# Designing a Minibinder Against a Bradyrhizobium Elongation Factor

The target is a GreA/GreB family elongation factor from Bradyrhizobium, and the binder is a minibinder of 72 residues. Every structure and every outcome below was computed; none of the changes in binding was measured.

Target sequence: MLPLPKITITASDYPRLEHIARVASRQGNADATFLMGEIDRAEIVPGDARDIETVVTIESWVTYWMNWPGPRNTVQLVWPEERTSDPAQISVLSPLGAALIGLRVGDQMPYFVAGCMNVVRVESVGRPEPILGKLFRKPGCANDQPADDDPGPTAA

Starting binder, the first reference: SNLDSIISMLIAAGNSSNKDKKEFLKGFLSKEELKEIAEGKVDSKLYKELSEKKKKQYKKFGKKILKELEAQ

Modelled complex:
Amino acid sequence: MLPLPKITITASDYPRLEHIARVASRQGNADATFLMGEIDRAEIVPGDARDIETVVTIESWVTYWMNWPGPRNTVQLVWPEERTSDPAQISVLSPLGAALIGLRVGDQMPYFVAGCMNVVRVESVGRPEPILGKLFRKPGCANDQPADDDPGPTAA
Amino acid sequence: SNLDSIISMLIAAGNSSNKDKKEFLKGFLSKEELKEIAEGKVDSKLYKELSEKKKKQYKKFGKKILKELEAQ
Repeated sequence: MLPLPKITITASDYPRLEHIARVASRQGNADATFLMGEIDRAEIVPGDARDIETVVTIESWVTYWMNWPGPRNTVQLVWPEERTSDPAQISVLSPLGAALIGLRVGDQMPYFVAGCMNVVRVESVGRPEPILGKLFRKPGCANDQPADDDPGPTAA
Repeated sequence: SNLDSIISMLIAAGNSSNKDKKEFLKGFLSKEELKEIAEGKVDSKLYKELSEKKKKQYKKFGKKILKELEAQ
């Protein structure tokens, strides 16, 4: 059995995250209610804390496994009102976003969506390299990632 | 504590099946935590605010899971 990981939130993100989660929770958003519970037990750290680059924060690109050893996906976690037309962006108030926020590389988090339990495992945090020019026959130089760097499922 | 987060997750799971809620509890709680749920002795504000129907439901899940673990 693995306990739920304690999430980590930067001091700069904490006030806004707490506010939006509380407001949405009061309006009946069940994912925000979960997020409030995670925020209440979170470790609050400064933005220059040790190993902060391994923590999923707002605007992070996150590569994760869905239901290991299932598919691997990459998304960008954003504030709800700052989501654009980029299909890789997910709101922190979505089921997936609420599950990912504050996890560290290697952490696992269960969450529920569409009547099913899913488990995500964070593989890495960081912007994937742009690979738009790498379609078929790149020699395998270190400047790229394969085209399998897709945005993954949107949980919003 | 971990139980606060577990209860928060069960609240968020709202419309998911009882099977999935049971598998979640089985996968993410220690035997001691399962015993606390089975006995209804959960030290969590969120748990205390649950309806009696939900408290009874979670107690039943905890008891079933403990029974399954003891049979192994």

1. Candidate 1 carried a single change, A13G, near the end of the binder's helix 1. The reference had no trustworthy predicted placement on the target, so what Ala13 touched could not be said. Glycine removes the small methyl side chain and lets a helix flex more easily. With A13G on board, the binder's engagement with the target was predicted to be impaired, and the reference stayed as it was. The new model was no better placed, so no contact explains the result.

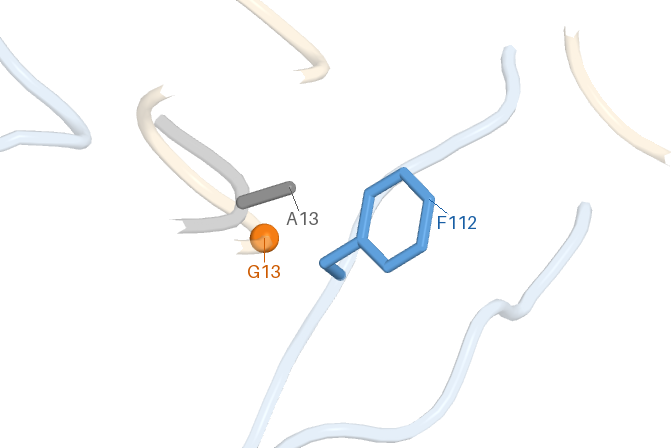
Close-up of A13G, with the old side chain in gray, the new one in orange and the target's Phe112 in blue. These views use one predicted model apiece and draw its polar contacts as dashes; only those that persist from model to model count as bonds in the text.

2. Candidate 2 combined I11T in helix 1 with F24Y and G27V in helix 2. The contacts of the old residues were again unknown. Two of the changes added a hydroxyl to an oily side chain, and the third gave a bare glycine a branched, greasy one. Swapped into the reference, the three together were predicted to impair binding, and none was kept. There was still no reliable placement to read contacts from. The added polarity at Ile11 and Phe24 may have been unwelcome, but the trial cannot separate the three.

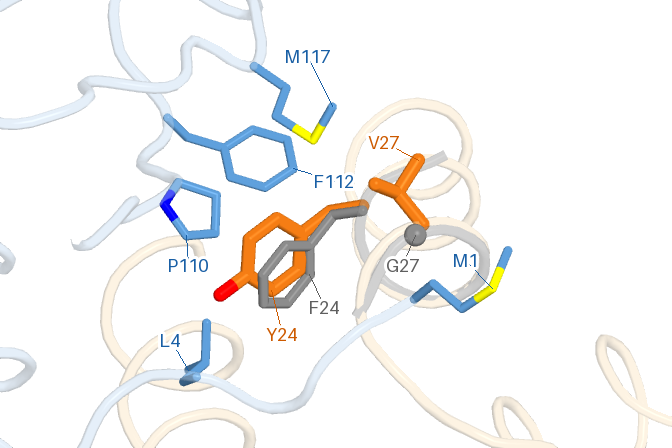
Close-up of F24Y and G27V, with the target's Met1, Leu4, Pro110, Phe112 and Met117.

3. Candidate 3 combined N2D and I6Q in helix 1 with F24W in helix 2. Asn2, Ile6 and Phe24 had no dependable contacts to lose. The set brought in a negative charge, a polar side chain in place of an oily one, and a larger aromatic ring. Seemingly, the variant's predicted affinity for the target was lower than the reference's, so the reference did not change. The model remained too uncertain to show new contacts. Trading greasy Ile6 for polar glutamine is one plausible cause, though not an isolated one.

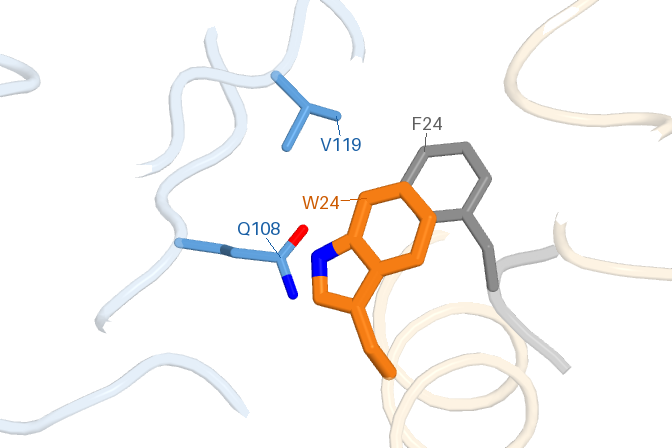
Close-up of F24W, with the old binder laid onto the new pose and the target's Gln108 and Val119 drawn.

4. Candidate 4 made one change, L29F, in the loop that follows helix 2. Leu29 had no assignable partner in the reference. Phenylalanine is also oily, but it is bulkier, and its ring is flat and rigid. With L29F introduced, what the model showed was looser predicted binding, and Leu29 was retained. No contacts could be assigned afterward either. The extra bulk may have fitted poorly in this loop, but nothing in the model confirms it.

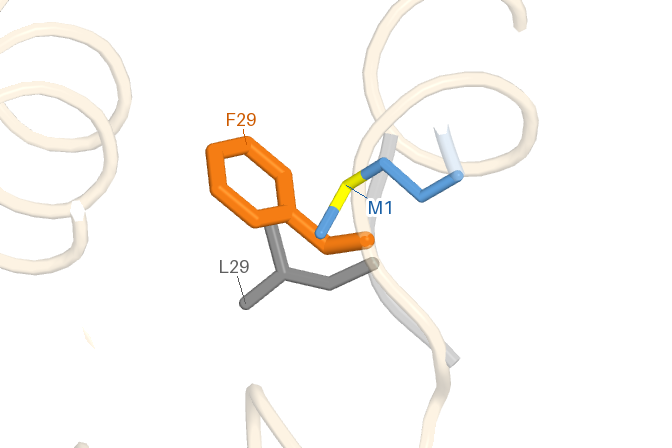
Close-up of L29F, with the old binder laid onto the new pose and the target's Met1 drawn.

5. Candidate 5 changed only F28Y, at the end of helix 2. Phe28 had no dependable contacts in the reference. Tyrosine keeps the aromatic ring and adds a hydroxyl, which makes the side chain less greasy at its tip. For the F28Y candidate, the interface was predicted to bind better, and it became the new reference. The binder now had a readable placement, with Tyr28 packed against the target's Leu2, Leu4 and Pro110. An aromatic ring suits such an oily patch, but Phe28 had one too, and the contacts do not show what the hydroxyl added.

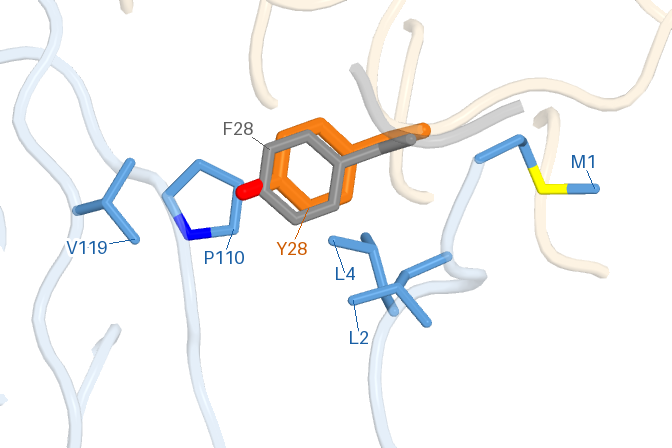
Close-up of F28Y, with the target's Met1, Leu2, Leu4, Pro110 and Val119.

6. Candidate 6 combined four changes: N2Q and S8P in helix 1, D20Q in helix 2 and L46Y in helix 4. In the reference, Asn2 grazed the target's Leu4, Ser8 packed on Thr33 and Phe34, and Leu46 packed on Thr33. Asp20 touched Met117 and hydrogen-bonded to its backbone. If the binder took on all four, its engagement with the target was predicted to be enhanced, and all four were carried forward. Gln2 now packed on the target's Pro3 and hydrogen-bonded to the backbone of Leu4. Pro8 kept its predecessor's neighbors, while Gln20 made only light contact with Phe112, Gly115, Cys116 and Met117. Tyr46 reached Thr33, Met36 and Gly37 and hydrogen-bonded to Asp40, which also gained a salt bridge from the binder's Lys45. The new polar contacts may have helped, but the credit cannot be divided.

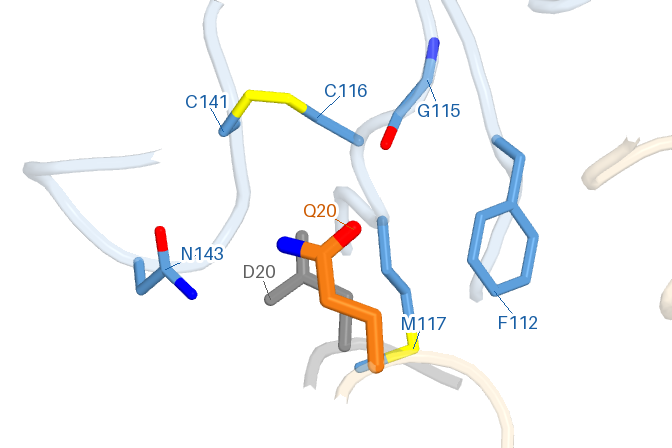
Close-up of D20Q, with the target's Phe112, Gly115, Cys116, Met117, Cys141 and Asn143.

7. Candidate 7 combined Q20R and Y28A in helix 2 with Y46Q in helix 4. Gln20 had lain lightly against the target's Phe112, Gly115, Cys116 and Met117. Tyr28 had packed on Leu4 and Pro110, and Tyr46 had held Thr33, Met36, Gly37 and Asp40. Swapped into the reference, the set was predicted to impair binding severely, and it was dropped. The model lost any clear placement, so all three sets of contacts disappeared. Alanine is far too small to replace a tyrosine ring, which may be part of the reason.

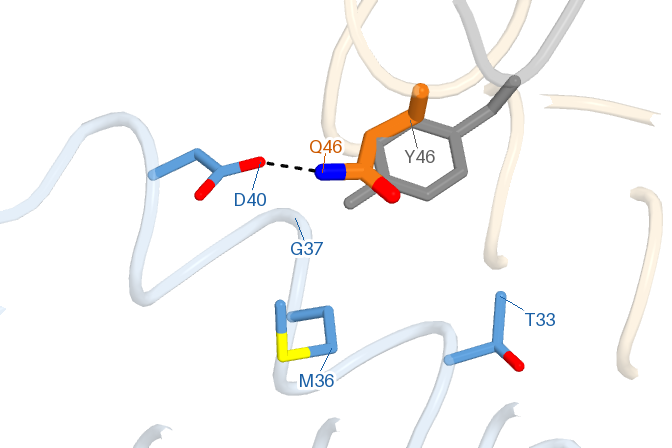
Close-up of Y46Q, with the target's Thr33, Met36, Gly37 and Asp40.

8. Candidate 8 tested Y46W alone. Tyr46 packed on the target's Thr33, Met36 and Gly37 and hydrogen-bonded to Asp40. Tryptophan is larger and lacks tyrosine's hydroxyl. Seemingly, the variant's predicted affinity was much lower than the reference's, and Tyr46 stayed. Trp46 kept the packing but not the hydrogen bond. In helix 1, Gln2 lost its contact with the target's Pro3, and Met9 lost Tyr111 and Phe112, although Gln20 gained a hydrogen bond to the backbone of Met117. The larger side chain may have disturbed the fit elsewhere, but the contacts do not fully account for so large a drop.

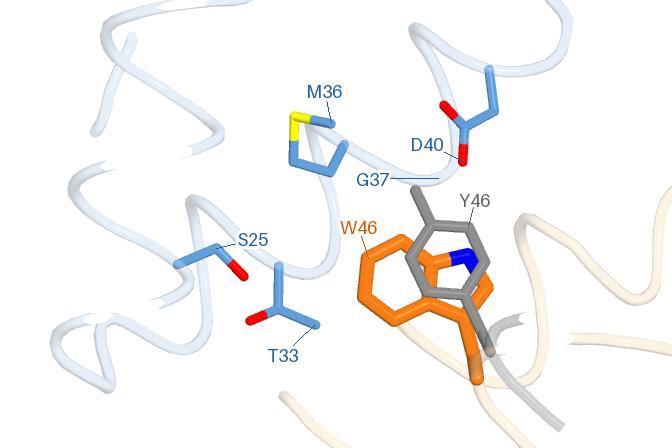
Close-up of Y46W, with the target's Ser25, Thr33, Met36, Gly37 and Asp40.

9. Candidate 9 combined S16Y, in the loop after helix 1, with Q20M and F24L in helix 2 and L29F in the next loop. Ser16 had packed on the target's Phe112 and Gly115 and hydrogen-bonded to the backbone of Gly115. Gln20 had brushed Phe112, Gly115, Cys116 and Met117; Phe24 had packed on Pro110, Phe112 and Met117; Leu29 had just reached Met1. With all four introduced, what the model showed was much looser predicted binding, and none was kept. No reliable contacts remained. Tyrosine is much bulkier than Ser16 and may have crowded the target there, but four changes at once hide the cause.

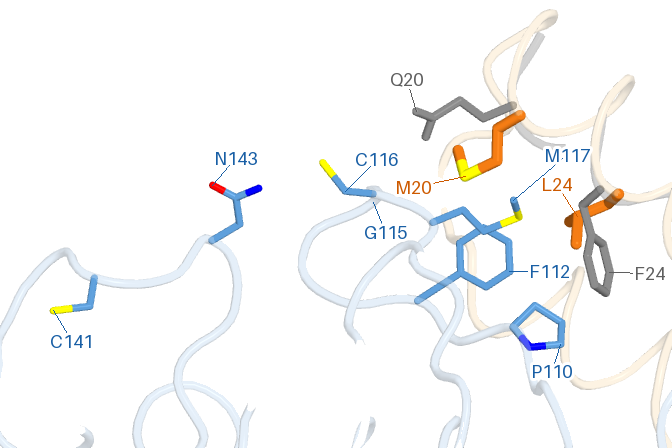
Close-up of F24L and Q20M, with the target's Pro110, Phe112, Gly115, Cys116, Met117, Cys141 and Asn143.

10. Candidate 10 changed Y28I alone. Tyr28 packed on the target's Leu4 and Pro110. Isoleucine is oily but has neither a ring nor a hydroxyl. For the Y28I candidate, the interface was predicted to bind worse, so Tyr28 remained. Ile28 touched Leu2, Pro3 and Leu4 but no longer Pro110. Nearby, Gly27 lost its backbone-to-backbone hydrogen bond with the target's Leu2, and Met9 lost Tyr111. Gains by Gln20, to the backbone of Met117, and by Lys21, on Phe112, did not compensate. Losing the flat ring that faced Pro110 is a likely contributor.

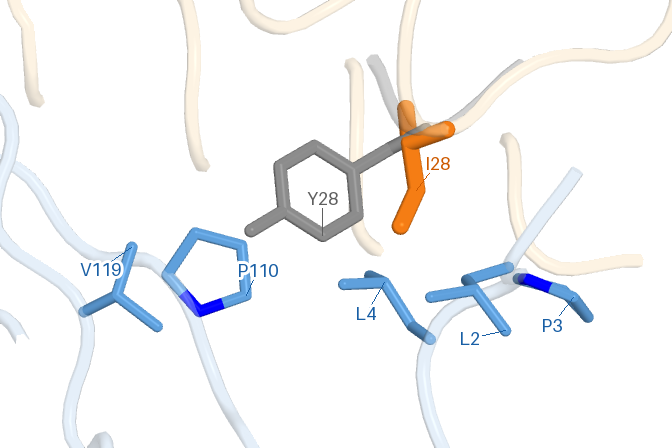
Close-up of Y28I, with the target's Leu2, Pro3, Leu4, Pro110 and Val119.

11. Candidate 11 combined Q2R and A13G in helix 1 with G27L in helix 2. Gln2 packed on the target's Pro3 and hydrogen-bonded to the backbone of Leu4, Ala13 packed on Phe112, and Gly27 shared a backbone-to-backbone hydrogen bond with Leu2. If the binder took on these changes, its engagement with the target was predicted to be preserved, about level with the reference, which was left in place. The binder had shifted on the target. Arg2 now lay against the target's Arg41, a pairing of like charges; Gly13 only skimmed Gly115; Leu27 packed on Pro110 and Met117. Ile6 moved from the target's Leu4 to Phe34. Gains and losses may have offset each other.

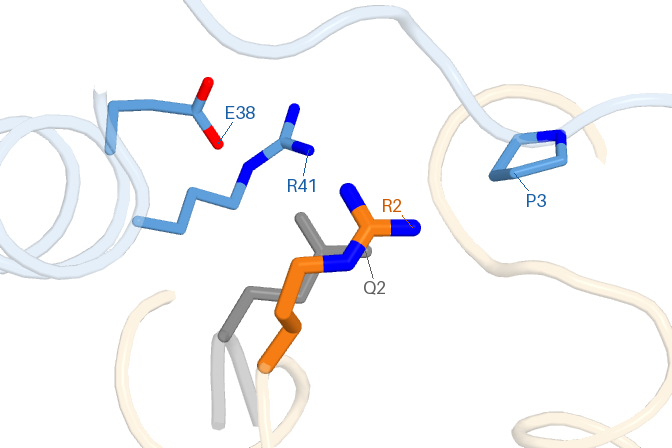
Close-up of Q2R, with the old binder laid onto the new pose and the target's Pro3, Glu38 and Arg41 drawn.

12. Candidate 12 combined S16A in the loop after helix 1, N18D at the start of helix 2 and Y46S in helix 4. Ser16 packed on the target's Phe112 and Gly115 and hydrogen-bonded to the backbone of Gly115. Asn18 had no lasting contact, and Tyr46 packed on Thr33, Met36 and Gly37 and hydrogen-bonded to Asp40. Swapped into the reference, the trio was predicted to boost binding, and all three changes were carried forward. Ala16 kept the packing without the hydrogen bond, Asp18 still touched nothing steadily, and Ser46 only grazed Thr33. Lys45 lost its salt bridge with Asp40, while Ser5 gained contact with Glu38, including a hydrogen bond to its backbone. Small, oily alanine may suit the spot beside Phe112, but the contacts do not settle which change mattered.

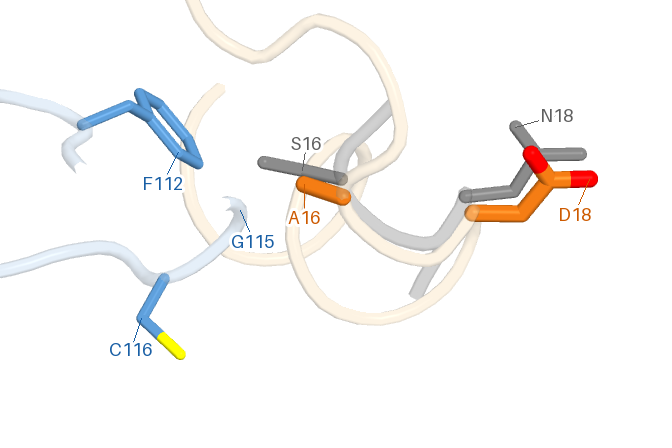
Close-up of S16A and N18D, with the target's Phe112, Gly115 and Cys116.

13. Candidate 13 made one change, S46Y, putting tyrosine back in helix 4. Ser46 barely met the target's Thr33. Seemingly, the variant's predicted affinity was about the same as the reference's, and Ser46 was kept. Tyr46 packed on Gly37 and hydrogen-bonded to Asp40, and Lys45 regained its salt bridge with Asp40, while Ser5 lost its packing on Glu38. The recovered polar contacts may have been offset by that loss. The result also suggests that Y46S contributed little to candidate 12's gain.

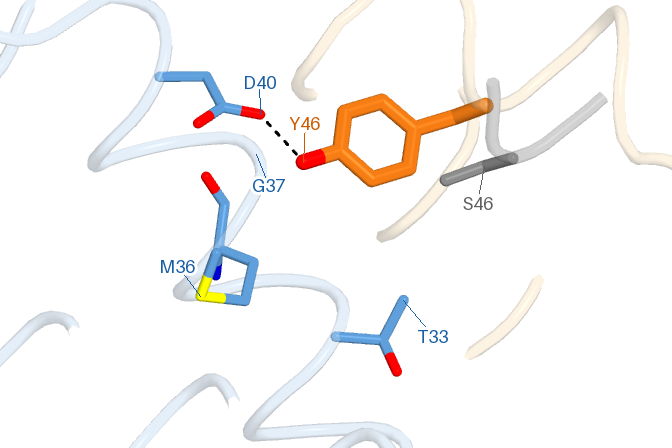
Close-up of S46Y, with the target's Thr33, Met36, Gly37 and Asp40.

14. Candidate 14 combined D4H and A13I in helix 1 with Q20F in helix 2. Asp4 just reached the target's Gly37, Ala13 packed on Phe112, and Gln20 lay lightly on Phe112, Gly115, Cys116 and Met117. With the three introduced, what the model showed was much looser predicted binding, and the reference held. No dependable placement survived. Both Ile13 and Phe20 are bulkier than the residues they replaced, so crowding is possible, but neither was tested alone.

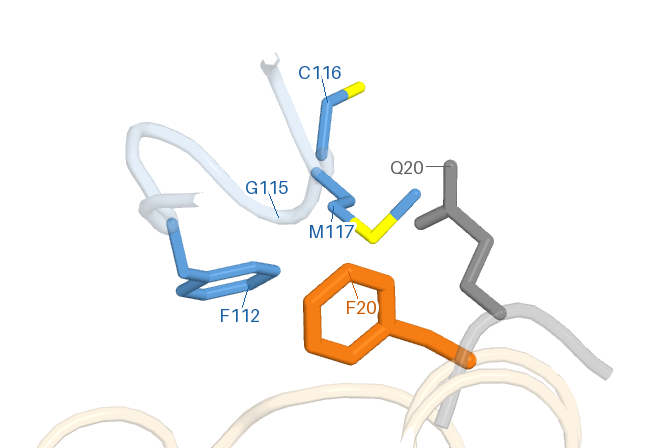
Close-up of Q20F, with the target's Phe112, Gly115, Cys116 and Met117.

15. Candidate 15 changed F24L alone, in helix 2. Phe24 packed on the target's Pro110, Phe112 and Met117. Leucine is also oily, but smaller and without a ring. For the F24L candidate, the interface was predicted to bind better, and Leu24 entered the reference. It packed on the same three residues, while Ile11 gained contact with the target's Ala30 and Gln20 with Cys116. The smaller side chain may have let its neighbors settle closer. Since F24L helped here, candidate 9's failure more likely came from its other changes or their combination.

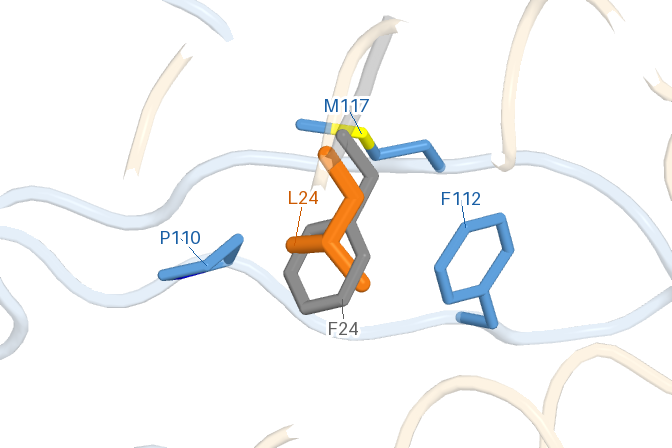
Close-up of F24L, with the target's Pro110, Phe112 and Met117.

16. Candidate 16 changed D43K alone, in the loop before helix 4. Asp43 had no steady contact with the target, and the swap reversed its charge. If the binder took on D43K, its engagement with the target was predicted to be impaired, and Asp43 stayed. Lys43 touched nothing either. In helix 1, Ser5 lost its packing on the target's Phe34 and Glu38 and its hydrogen bond to the backbone of Glu38, though Gln2 and Met9 each gained a contact. Any effect of the charge would have to be indirect, and the contacts do not reveal how.

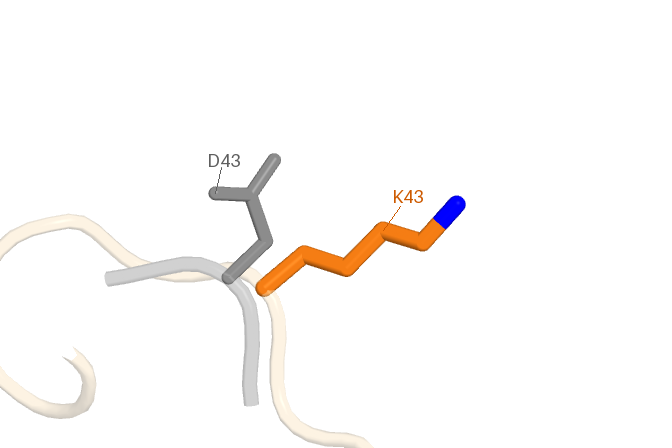
Close-up of D43K, where no target residue is close enough to be drawn.

17. Candidate 17 combined Q2D in helix 1, Q20A in helix 2 and S30T in the loop after helix 2. Gln2 packed on the target's Pro3 and hydrogen-bonded to the backbone of Leu4, Gln20 packed on Cys116, and Ser30 only grazed Met1. Swapped into the reference, the three were predicted to impair binding severely, and none was kept. Asp2 packed on Leu4 without the hydrogen bond, Ala20 touched Phe112 and Met117 only lightly, and Thr30 did no more than Ser30. Ser5 exchanged its contacts with the Glu38 backbone for a hydrogen bond to Arg41, and Ile11 lost Ala30. The shorter side chains at positions 2 and 20 probably reached less well, though their shares are unknown.

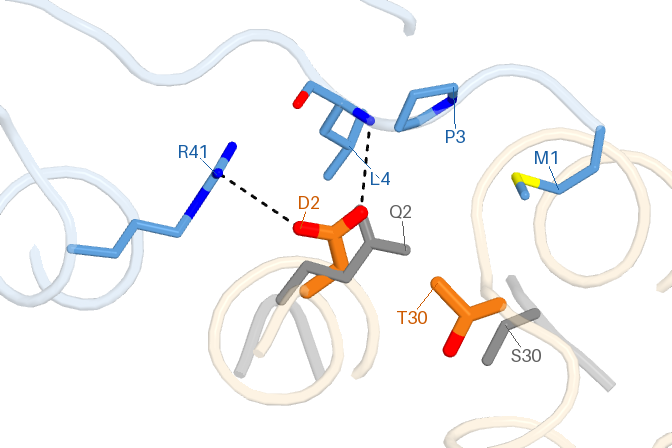
Close-up of Q2D and S30T, with the target's Met1, Pro3, Leu4 and Arg41.

18. Candidate 18 combined A13G in helix 1, K22M in helix 2 and L69V in helix 5. Ala13 packed on the target's Phe112; Lys22 and Leu69 had no steady contact. Seemingly, the variant's predicted affinity was higher than the reference's, and all three changes were carried forward. Gly13 only brushed Phe112 and Gly115, and Met22 and Val69 still touched nothing steadily. Met9 gained the target's Leu4, while Leu24 gave up Phe112. These small exchanges do not explain the gain, and A13G alone had looked unfavorable in the starting binder.

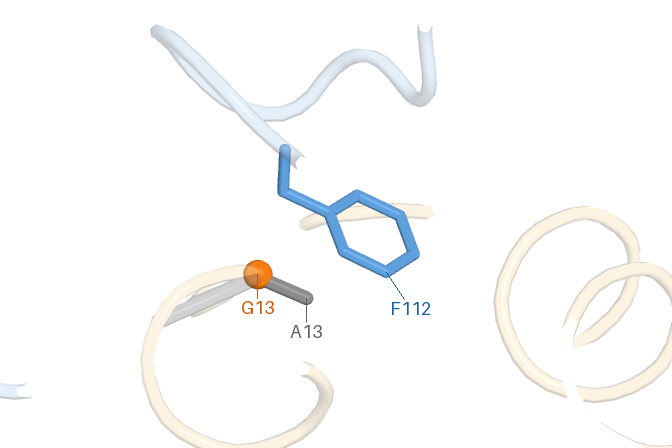
Close-up of A13G, with the target's Phe112.

19. Candidate 19 combined I6T in helix 1 with Y28W at the end of helix 2 and L29M in the adjoining loop. Ile6 packed on the target's Leu4, Tyr28 on Leu4 and Pro110, and Leu29 barely reached Met1. With the three introduced, what the model showed was much looser predicted binding, and the reference stood. Trp28 spread over Leu2, Pro3, Leu4, Gln108 and Pro110, yet Thr6 only skimmed Leu4 and Met29 gained nothing. Ser5 no longer packed on Glu38, Ile11 lost Ala30, and Gly27 lost its backbone hydrogen bond with Leu2. Swapping oily Ile6 for a smaller, more polar residue may have weakened helix 1's hold, but the cause was not isolated.

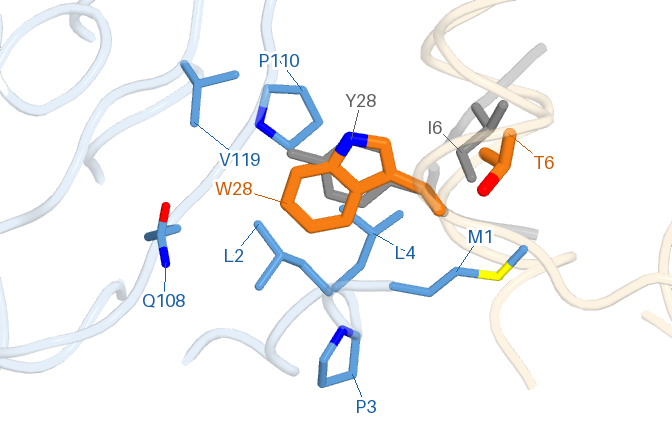
Close-up of Y28W and I6T, with the target's Met1, Leu2, Pro3, Leu4, Gln108, Pro110 and Val119.

The overall best was candidate 18, predicted to bind far better than the starting binder, with a confidently modeled interface.

Final binder: SQLDSIIPMLIAGGNASDKQKMELLKGYLSKEELKEIAEGKVDSKSYKELSEKKKKQYKKFGKKILKEVEAQ

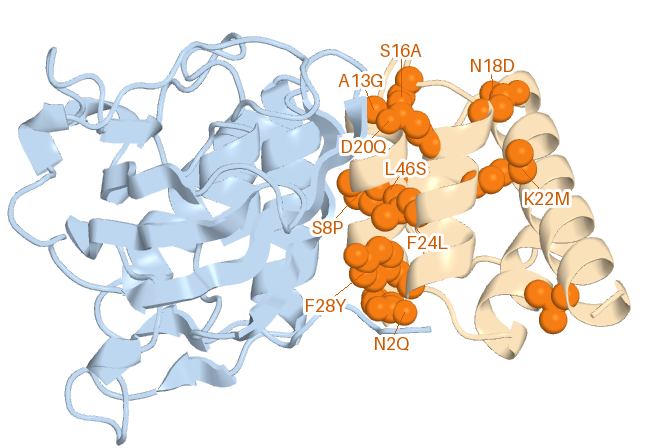
The whole final complex, with the target in pale blue, the binder in pale orange and the side chains that differ from the start as orange spheres.

What this target wants, as far as the predictions go, is a mostly oily surface on the binder's helices 1 and 2, with a few well-placed polar contacts. In helix 1, Ile6, Met9 and Ile11 pack on the target's Leu4, Phe34, Pro110, Phe112 and Ala30, and the predictions favor keeping such positions greasy: polar swaps at 6 and 11 appeared only in losing groups. Gln2 and Ser5 supply hydrogen bonds, to the Leu4 backbone and to Glu38. Aspartate at position 2 lost in both groups that carried it, while arginine sat in a group that came out level.

In helix 2, position 28 favors tyrosine: it outdid phenylalanine and isoleucine in single changes, while alanine and tryptophan appeared only in failed groups. Position 24 favors leucine over phenylalanine. Glutamine at 20 is the safer choice, since arginine, methionine, phenylalanine and alanine all fell in groups, though none was tested alone. Small residues fit near Phe112 and Gly115: alanine at 16 came with a gain and tyrosine with a collapse, both in company. Glycine at 13 lost alone, held level in one group and won in another, so its value depends on context or on its partners.

Position 46 tolerates serine or tyrosine about equally but not tryptophan, so contact with Asp40 looks optional. Leucine at 29 and aspartate at 43 are best left alone, since the phenylalanine and lysine swaps each lost by themselves. The broader lesson is that more contact did not reliably mean better predicted binding; the predictions favor a side chain that fits without disturbing its neighbors.